Scientist: A lone tryptophan sits near the end of our target, a citrate lyase acyl carrier protein from Spirochaetota, at a largely helical site. We start from a 72-residue minibinder.

Target: MNIVHEASSGTNESGDARITVSPNPSGGLSLELRGPSVARYGDDIRAAALSTLGSLGVTDATVSITEKGALDATIRARLAAACGRAADVGVTPWEAFK

Starting binder: SKARRILSFLEDMARRRYGKRSPRGQVLLEAAIRLLEEAIRTGNEELERFAIKVGEKVIIYLILEQEAQEAQ

In silico complex, binder last:
Amino acid sequence: MNIVHEASSGTNESGDARITVSPNPSGGLSLELRGPSVARYGDDIRAAALSTLGSLGVTDATVSITEKGALDATIRARLAAACGRAADVGVTPWEAFK
Amino acid sequence: SKARRILSFLEDMARRRYGKRSPRGQVLLEAAIRLLEEAIRTGNEELERFAIKVGEKVIIYLILEQEAQEAQ
Repeated sequence: MNIVHEASSGTNESGDARITVSPNPSGGLSLELRGPSVARYGDDIRAAALSTLGSLGVTDATVSITEKGALDATIRARLAAACGRAADVGVTPWEAFK
Repeated sequence: SKARRILSFLEDMARRRYGKRSPRGQVLLEAAIRLLEEAIRTGNEELERFAIKVGEKVIIYLILEQEAQEAQ
């Protein structure tokens, strides 16, 4: 999956995350993570994000995550949606079960 | 507990009428809630691990379904 422009998914509401995906001209993955859950769950959130990018075949992207008590599942869903938009492809609900 | 966090989130999704126009989404949401409630009630560790996985997948499904609907 090729990230070709910036796109976002999610909200700043409690329990949610706002995720922005954009091209990384330097290549590889760059991940920025902020939010109240980072101190306790930061490693889990980062792992969930990297796992999701791996499953989508995204190898080059800049990813910014601002979360407000988000579950790993919420991070995975919002990231997948943002990637699909940023790559000009769709991500269907059935992707949840793959 | 992770199971209780997931259950609370699913209950909140239900209150916000996630999947309102999606019979499949409603069935999945109700099933996940019932499964998590049973796991918590019984204290069964194996059931709890399974219920957590199901709950996470249903959360992802419902969010992606909402994203697809909003893209119309």

Colleague: That tryptophan is Trp94. The structures and outcomes here are all computational predictions, not experimental measurements. The binder lays helix 3 along the target's Ala73 to Arg85, while helix 1 reaches its Tyr41 and Leu71. Each variant is compared with the incumbent, the best design so far.

Scientist: What does E65P do? Binder Glu65, in helix 3, only grazes target Pro93.

Colleague: It ranks far worse, and no reliable pose emerges. Proline lacks a backbone amide hydrogen and probably disrupts the main interface helix.

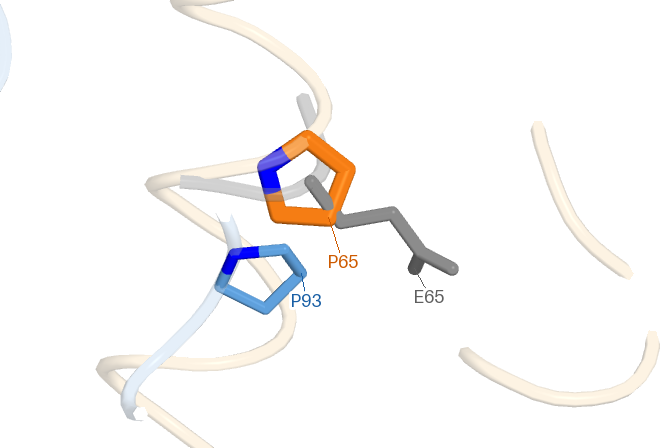
E65P near target Pro93, with the old side chain gray, the new one orange and target residues blue. These views use one predicted model apiece and draw its polar contacts as dashes; a bond that most other predictions lack is treated as absent in the text.

Scientist: And I60F? Ile60, also in helix 3, rests against target Ala73, Arg76, Ala77 and Ala96.

Colleague: That is predicted to weaken binding. The ring keeps those partners except Ala73, and new contacts elsewhere with target Pro93 and Phe97 don't compensate. Its bulk may fit poorly in this setting.

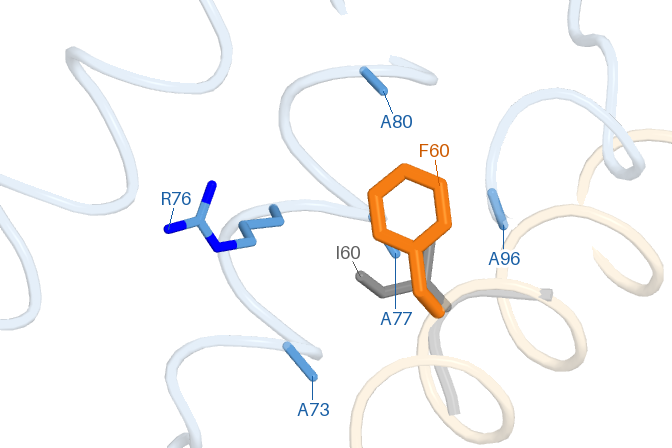
I60F with target Ala73, Arg76, Ala77 and Ala96.

Scientist: One helical turn along, Ile63 touches target Thr74, Ala77 and Arg78. How does I63T fare?

Colleague: It ranks better and becomes the incumbent. Thr63 keeps Ala77 and Arg78, binder Ile59 picks up Thr74, and binder Glu70 forms a salt bridge with Arg78, though binder Ile60 and Leu64 lose some packing. A smaller, polar side chain may suit the edge of that arginine.

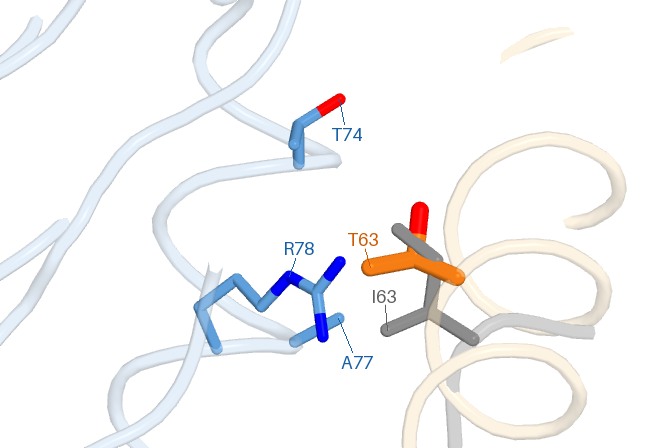
I63T with target Thr74, Ala77 and Arg78.

Scientist: Binder Tyr61 now lies against target Trp94. What about Y61F?

Colleague: The ranking barely moves, so Tyr61 stays. Phenylalanine makes the same contact, suggesting the hydroxyl adds little.

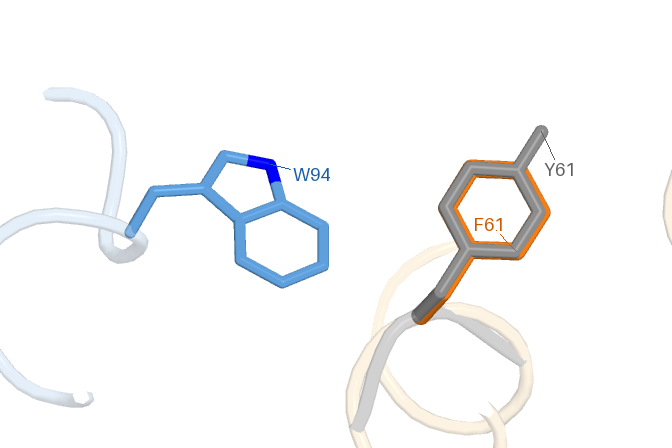
Y61F beside target Trp94.

Scientist: Take I60L with Q66Y. Ile60 currently meets target Ala73, Trp94 and Phe97, while Gln66 skims target Thr11, Asp16 and Arg78.

Colleague: The calculation strongly disfavors the pair and gives no trustworthy pose. Altered branching at 60 or added bulk at 66 could be responsible, but we can't separate them.

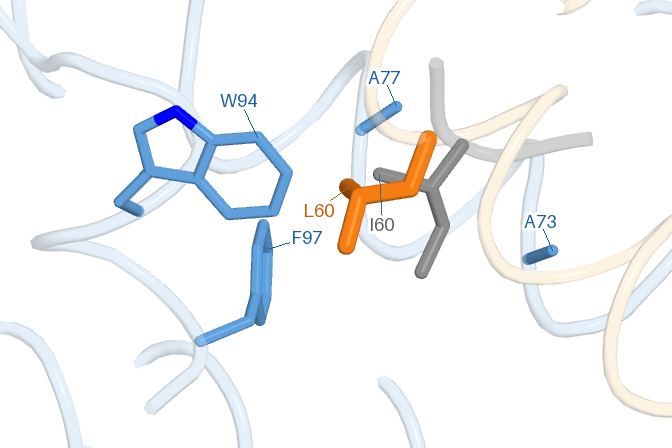
I60L with target Ala73, Ala77, Trp94 and Phe97.

Scientist: What if that same Ile60 gets I60F, now with Thr63 present?

Colleague: It again ranks worse. Phe60 keeps target Phe97 but trades Ala73 and Trp94 for Arg76 and Ala77, while Thr63 gains target Thr74. Evidently, shrinking residue 63 isn't enough to make the ring pay off.

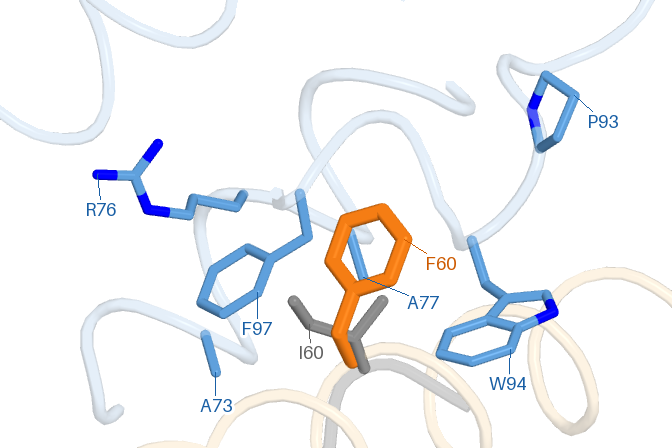
I60F with target Ala73, Arg76, Ala77, Trp94 and Phe97.

Scientist: In helix 1, Arg5 touches target Tyr41 and Leu71, and Phe9 touches target Gly15 and Leu71. What do R5E and F9E do together?

Colleague: They are computed to be unfavorable. Glu5 scarcely reaches its partners, and Glu9 keeps only Leu71. Glutamate probably covers this patch less well, and its charge may be unwelcome near target Glu13 and Asp16.

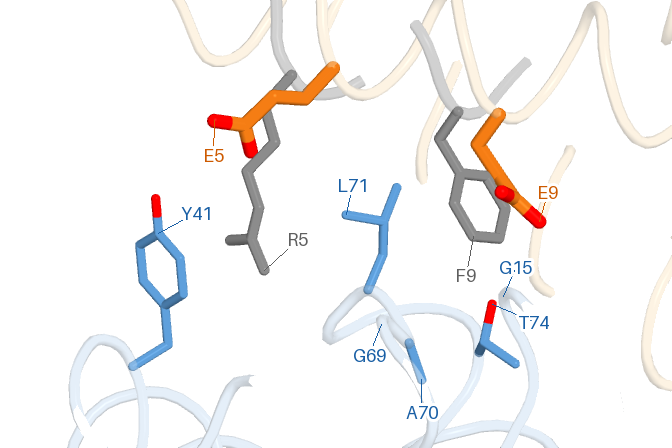
R5E and F9E with target Gly15, Tyr41 and Leu71.

Scientist: Suppose I60F comes with E67A. Ile60 has the same partners as before. Glu67, in helix 3, hydrogen-bonds to target Ser9, forms salt bridges with Arg78 and Arg85, and touches Ala81.

Colleague: The pair is predicted to strengthen binding, and both replacements carry forward. Phe60 contacts target Arg76, Ala77 and Phe97, while Ala67 makes just a backbone hydrogen bond to Arg85. Binder Leu64 gains target Ala81 and Val91, and binder Arg16 forms a salt bridge with target Glu13.

Since I60F alone ranks worse against the same incumbent, E67A makes the difference when Phe60 is present. Perhaps the helix settles better over a small residue, or Glu67's polar bonds don't repay the cost of shedding water.

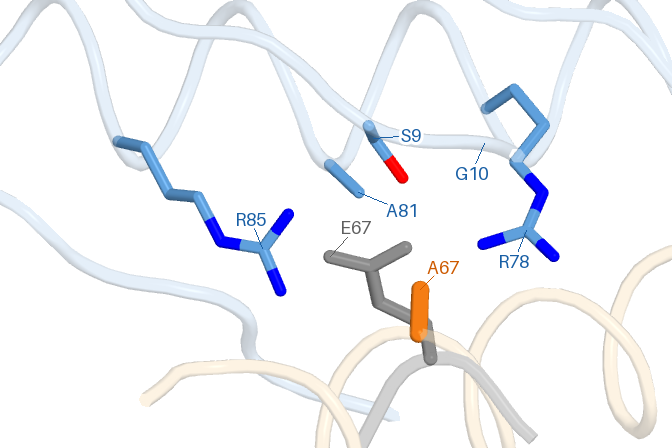
E67A with target Ser9, Arg78, Ala81 and Arg85.

Scientist: Next door, Ala68 contacts target Val91. Does A68E matter?

Colleague: The computed effect is negligible, and Ala68 stays. Glu68 finds no lasting partner, and the Arg16 salt bridge and Leu64's contact with Val91 disappear, so these may be marginal interactions.

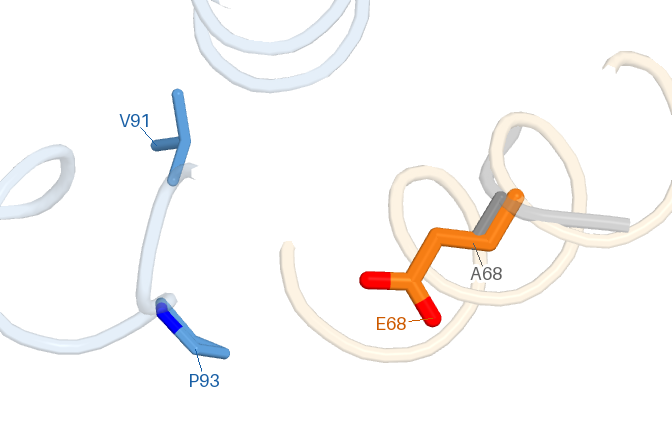
A68E near target Val91 and Pro93.

Scientist: How about Q26R with Y61F? Gln26, in helix 2, has no regular target contact, and Tyr61 touches target Trp94 and Phe97.

Colleague: This variant ranks level with the incumbent and isn't kept. Arg26 stays off the interface, and Phe61 shifts to target Pro93, apparently swapping one nonpolar contact for another.

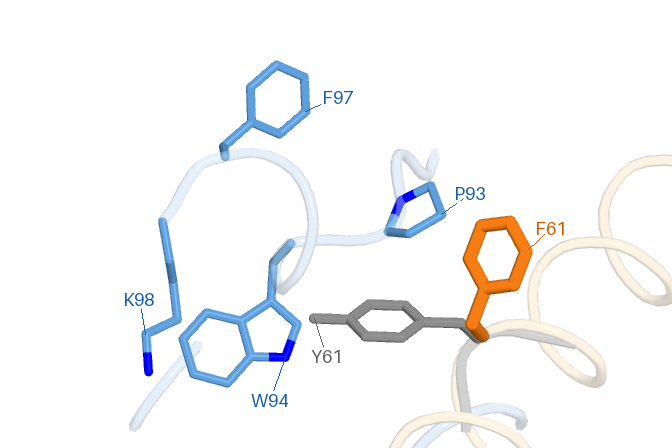
Y61F with target Pro93, Trp94 and Phe97.

Scientist: And Y61F with F9R? Tyr61 starts from those same partners, and Phe9 sits on target Gly15 and Leu71.

Colleague: The calculation favors this variant, making it the incumbent. Phe61 again moves to Pro93, while Arg9 keeps Gly15 and Leu71. Y61F's earlier neutrality points toward Arg9, though F9R isn't isolated. Arginine's long stem can cover leucine, and its charge may complement nearby target Glu13 and Asp16, but no salt bridge from it appears.

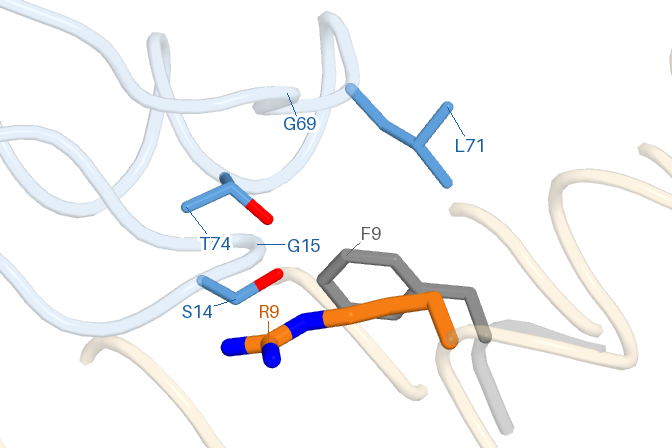
F9R with target Ser14, Gly15 and Leu71.

Scientist: Consider E30T and I59V. Glu30, in helix 2, is off the interface, and Ile59, in helix 3, touches target Ala73.

Colleague: Predicted binding is essentially unchanged, so neither is kept. Thr30 stays uninvolved, and Val59 reaches both Ala73 and Leu71, while the rings at 60 and 61 lose some packing. Either branched side chain seems adequate at 59.

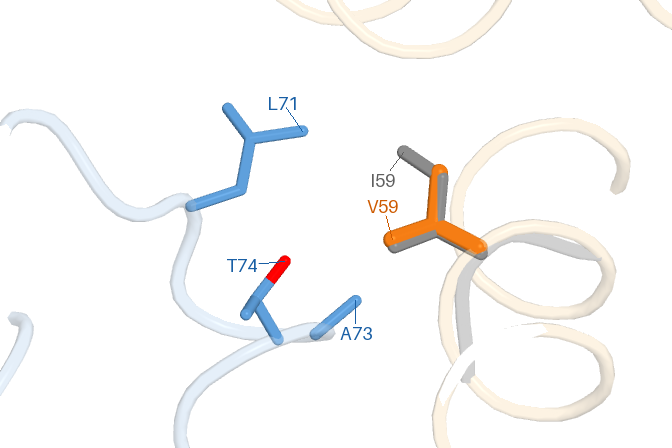
I59V with target Leu71, Ala73 and Thr74.

Scientist: What about L64E with A67K? Leu64 lies on target Ala77, Ala81 and Pro93, and Ala67's backbone bonds to Arg85.

Colleague: They are predicted to weaken binding greatly. The binder adopts a different pose, with neither new residue in sustained contact. Glutamate would put charge on a nonpolar patch, and lysine would face the target's arginines, so either could be the cause.

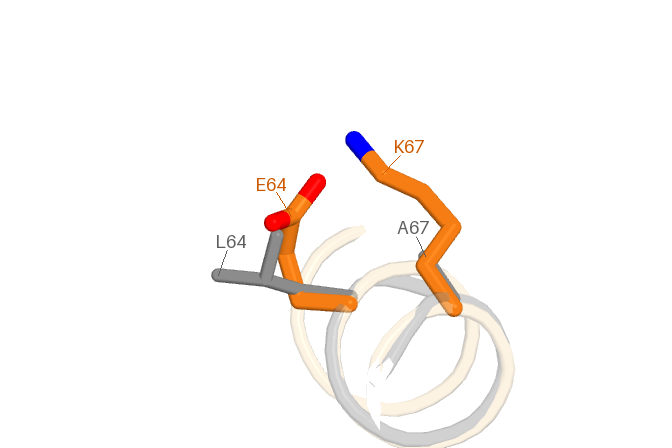
L64E and A67K, with the old binder laid onto the new pose and no target residue near enough to draw.

Scientist: Then R16Q with K57M? Arg16, in helix 1, has its salt bridge to target Glu13, and Lys57, in helix 3, leans on target Phe97.

Colleague: They make little difference to the ranking, and the incumbent stands. Gln16 loses Glu13, Met57 keeps Phe97, and binder Gln72 gains target Arg85. The salt bridge looks dispensable, though compensation is possible.

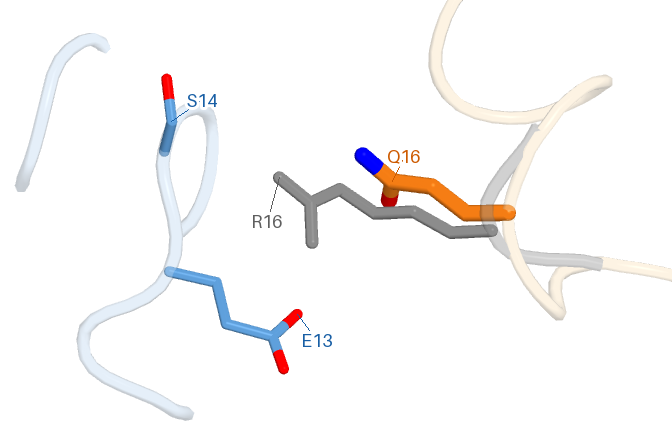
R16Q near target Glu13 and Ser14.

Scientist: What happens with F60I and T63I, restoring both isoleucines? Phe60 now spans target Arg76, Ala77, Pro93, Ala96 and Phe97, while Thr63 touches Ala77 and Arg78.

Colleague: That ranks far worse. Ile60 contacts Ala73, Ala77 and Phe97, and Ile63 regains Thr74. Despite new hydrogen bonds elsewhere, Phe61 loses Pro93 and Glu70 loses Arg78. This fits the earlier preference for Thr63 and suggests Phe60 may suit the present setting, but their shares are unknown.

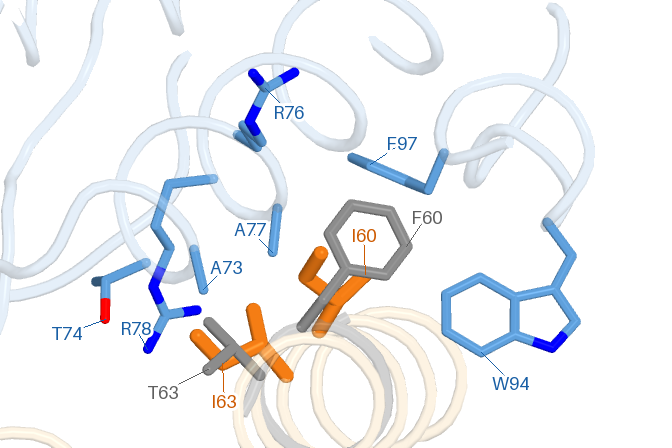
F60I and T63I with target Ala73, Thr74, Arg76, Ala77, Arg78 and Phe97.

Scientist: And E11R with K57N? Glu11, in helix 1, has no persistent target partner, while Lys57 touches target Phe97.

Colleague: The pair is computed to be roughly neutral and isn't adopted. Neither new residue holds a contact, while Glu70 gains a backbone hydrogen bond to target Arg85. Packing from position 57 seems to matter little.

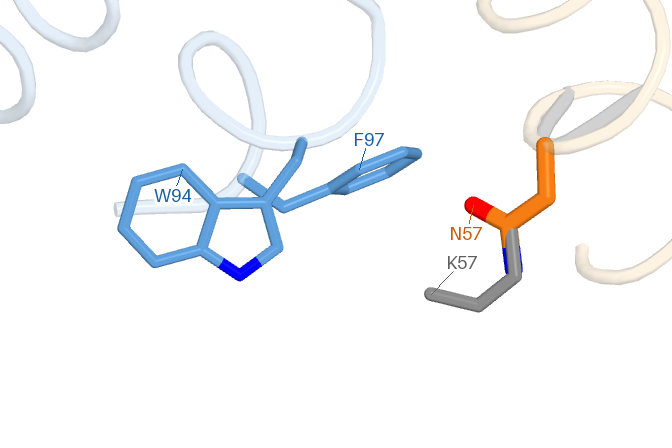
K57N near target Trp94 and Phe97.

Scientist: How do A67W and E70Q fare? Ala67 has its backbone bond to target Arg85, and Glu70, further along helix 3, its salt bridge to Arg78.

Colleague: They are computed to be highly unfavorable. Trp67 contacts target Ala81 and Arg85, but Gln70 lets go of Arg78, which instead hydrogen-bonds to binder Tyr18 and Gln66. Crowding at 67, lost charge pairing at 70, or both could explain it.

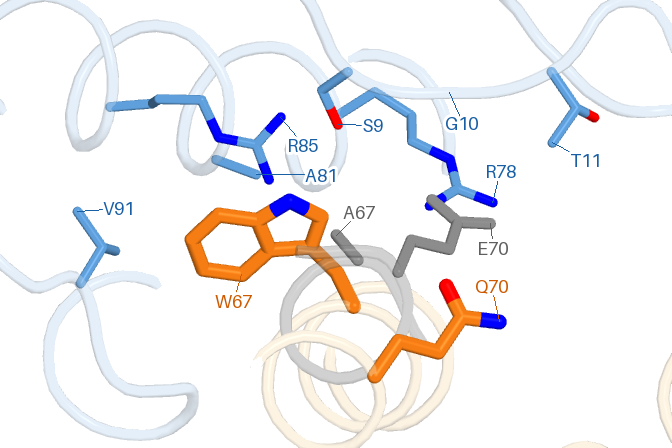
A67W and E70Q with target Ser9, Arg78, Ala81 and Arg85.

Scientist: What does R16L do alone, given Arg16's packing and salt bridge with target Glu13?

Colleague: It ranks about the same, and Arg16 stays. Leu16 merely brushes Glu13, and the rings at 60 and 61 shed some packing. This single replacement is firmer evidence that the salt bridge contributes little.

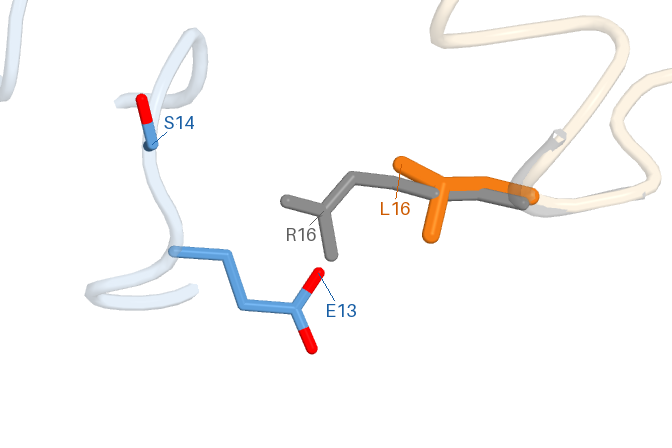
R16L near target Glu13 and Ser14.

Scientist: And R5V with F60K? Arg5 lies against target Tyr41 and Leu71, and Phe60 against Arg76, Ala77, Pro93, Ala96 and Phe97.

Colleague: The calculation disfavors them heavily. The pose changes, and neither new residue stays in touch with the target. Valine may be too short, and lysine would bring charge to a mostly nonpolar hollow beside Arg76, but neither effect is isolated.

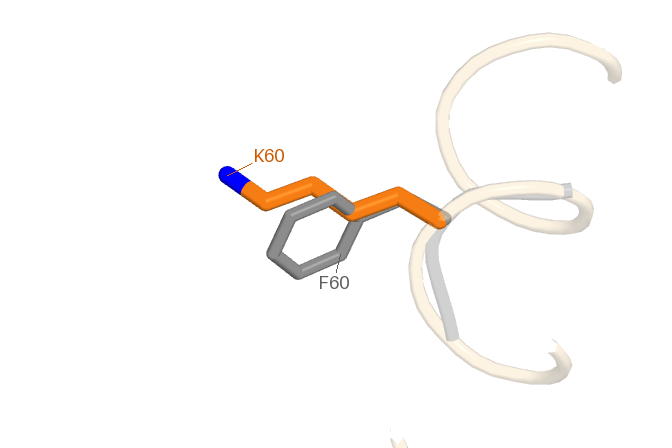
F60K, with the old binder laid onto the new pose and no target residue near enough to draw.

Scientist: Where does that leave the design?

Colleague: The overall best carries F9R, I60F, Y61F, I63T and E67A. It ranks far better than the start, with a confidently predicted interface.

Final binder: SKARRILSRLEDMARRRYGKRSPRGQVLLEAAIRLLEEAIRTGNEELERFAIKVGEKVIFFLTLEQAAQEAQ

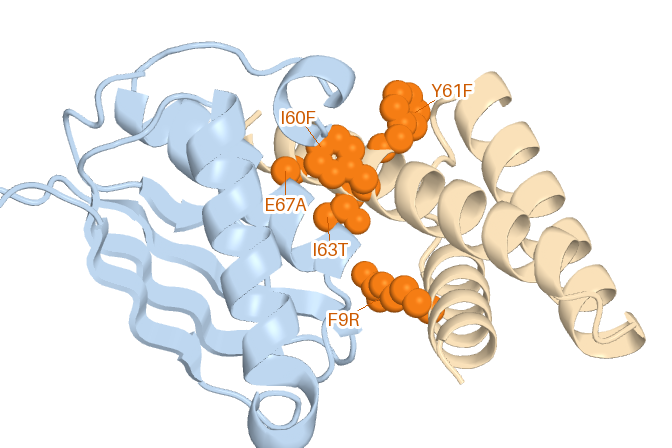
The final complex, with the target pale blue, the binder pale orange and side chains that differ from the start as orange spheres.

Scientist: So what does this target want from a binder?

Colleague: The predictions favor an unbroken helix 3 with a nonpolar center. Binder Phe60 and Leu64 cover the surface formed by target Ala77, Ala81, Pro93, Ala96 and Phe97, with either aromatic ring acceptable at 61. Phe60 depends on its setting, appearing in favored designs only alongside Ala67.

Near target Arg78 and Arg85, the calculation prefers small side chains, threonine at 63 and alanine at 67, with Glu70 supplying the opposite charge. On helix 1, it favors designs with long arginines at 5 and 9 over target Leu71. Positions 16, 57, 59 and 68 appear more forgiving.

The predictions argue against proline within helix 3 and, from paired replacements only, against charge at 60 or 64, lysine or tryptophan at 67, and glutamates at 5 and 9.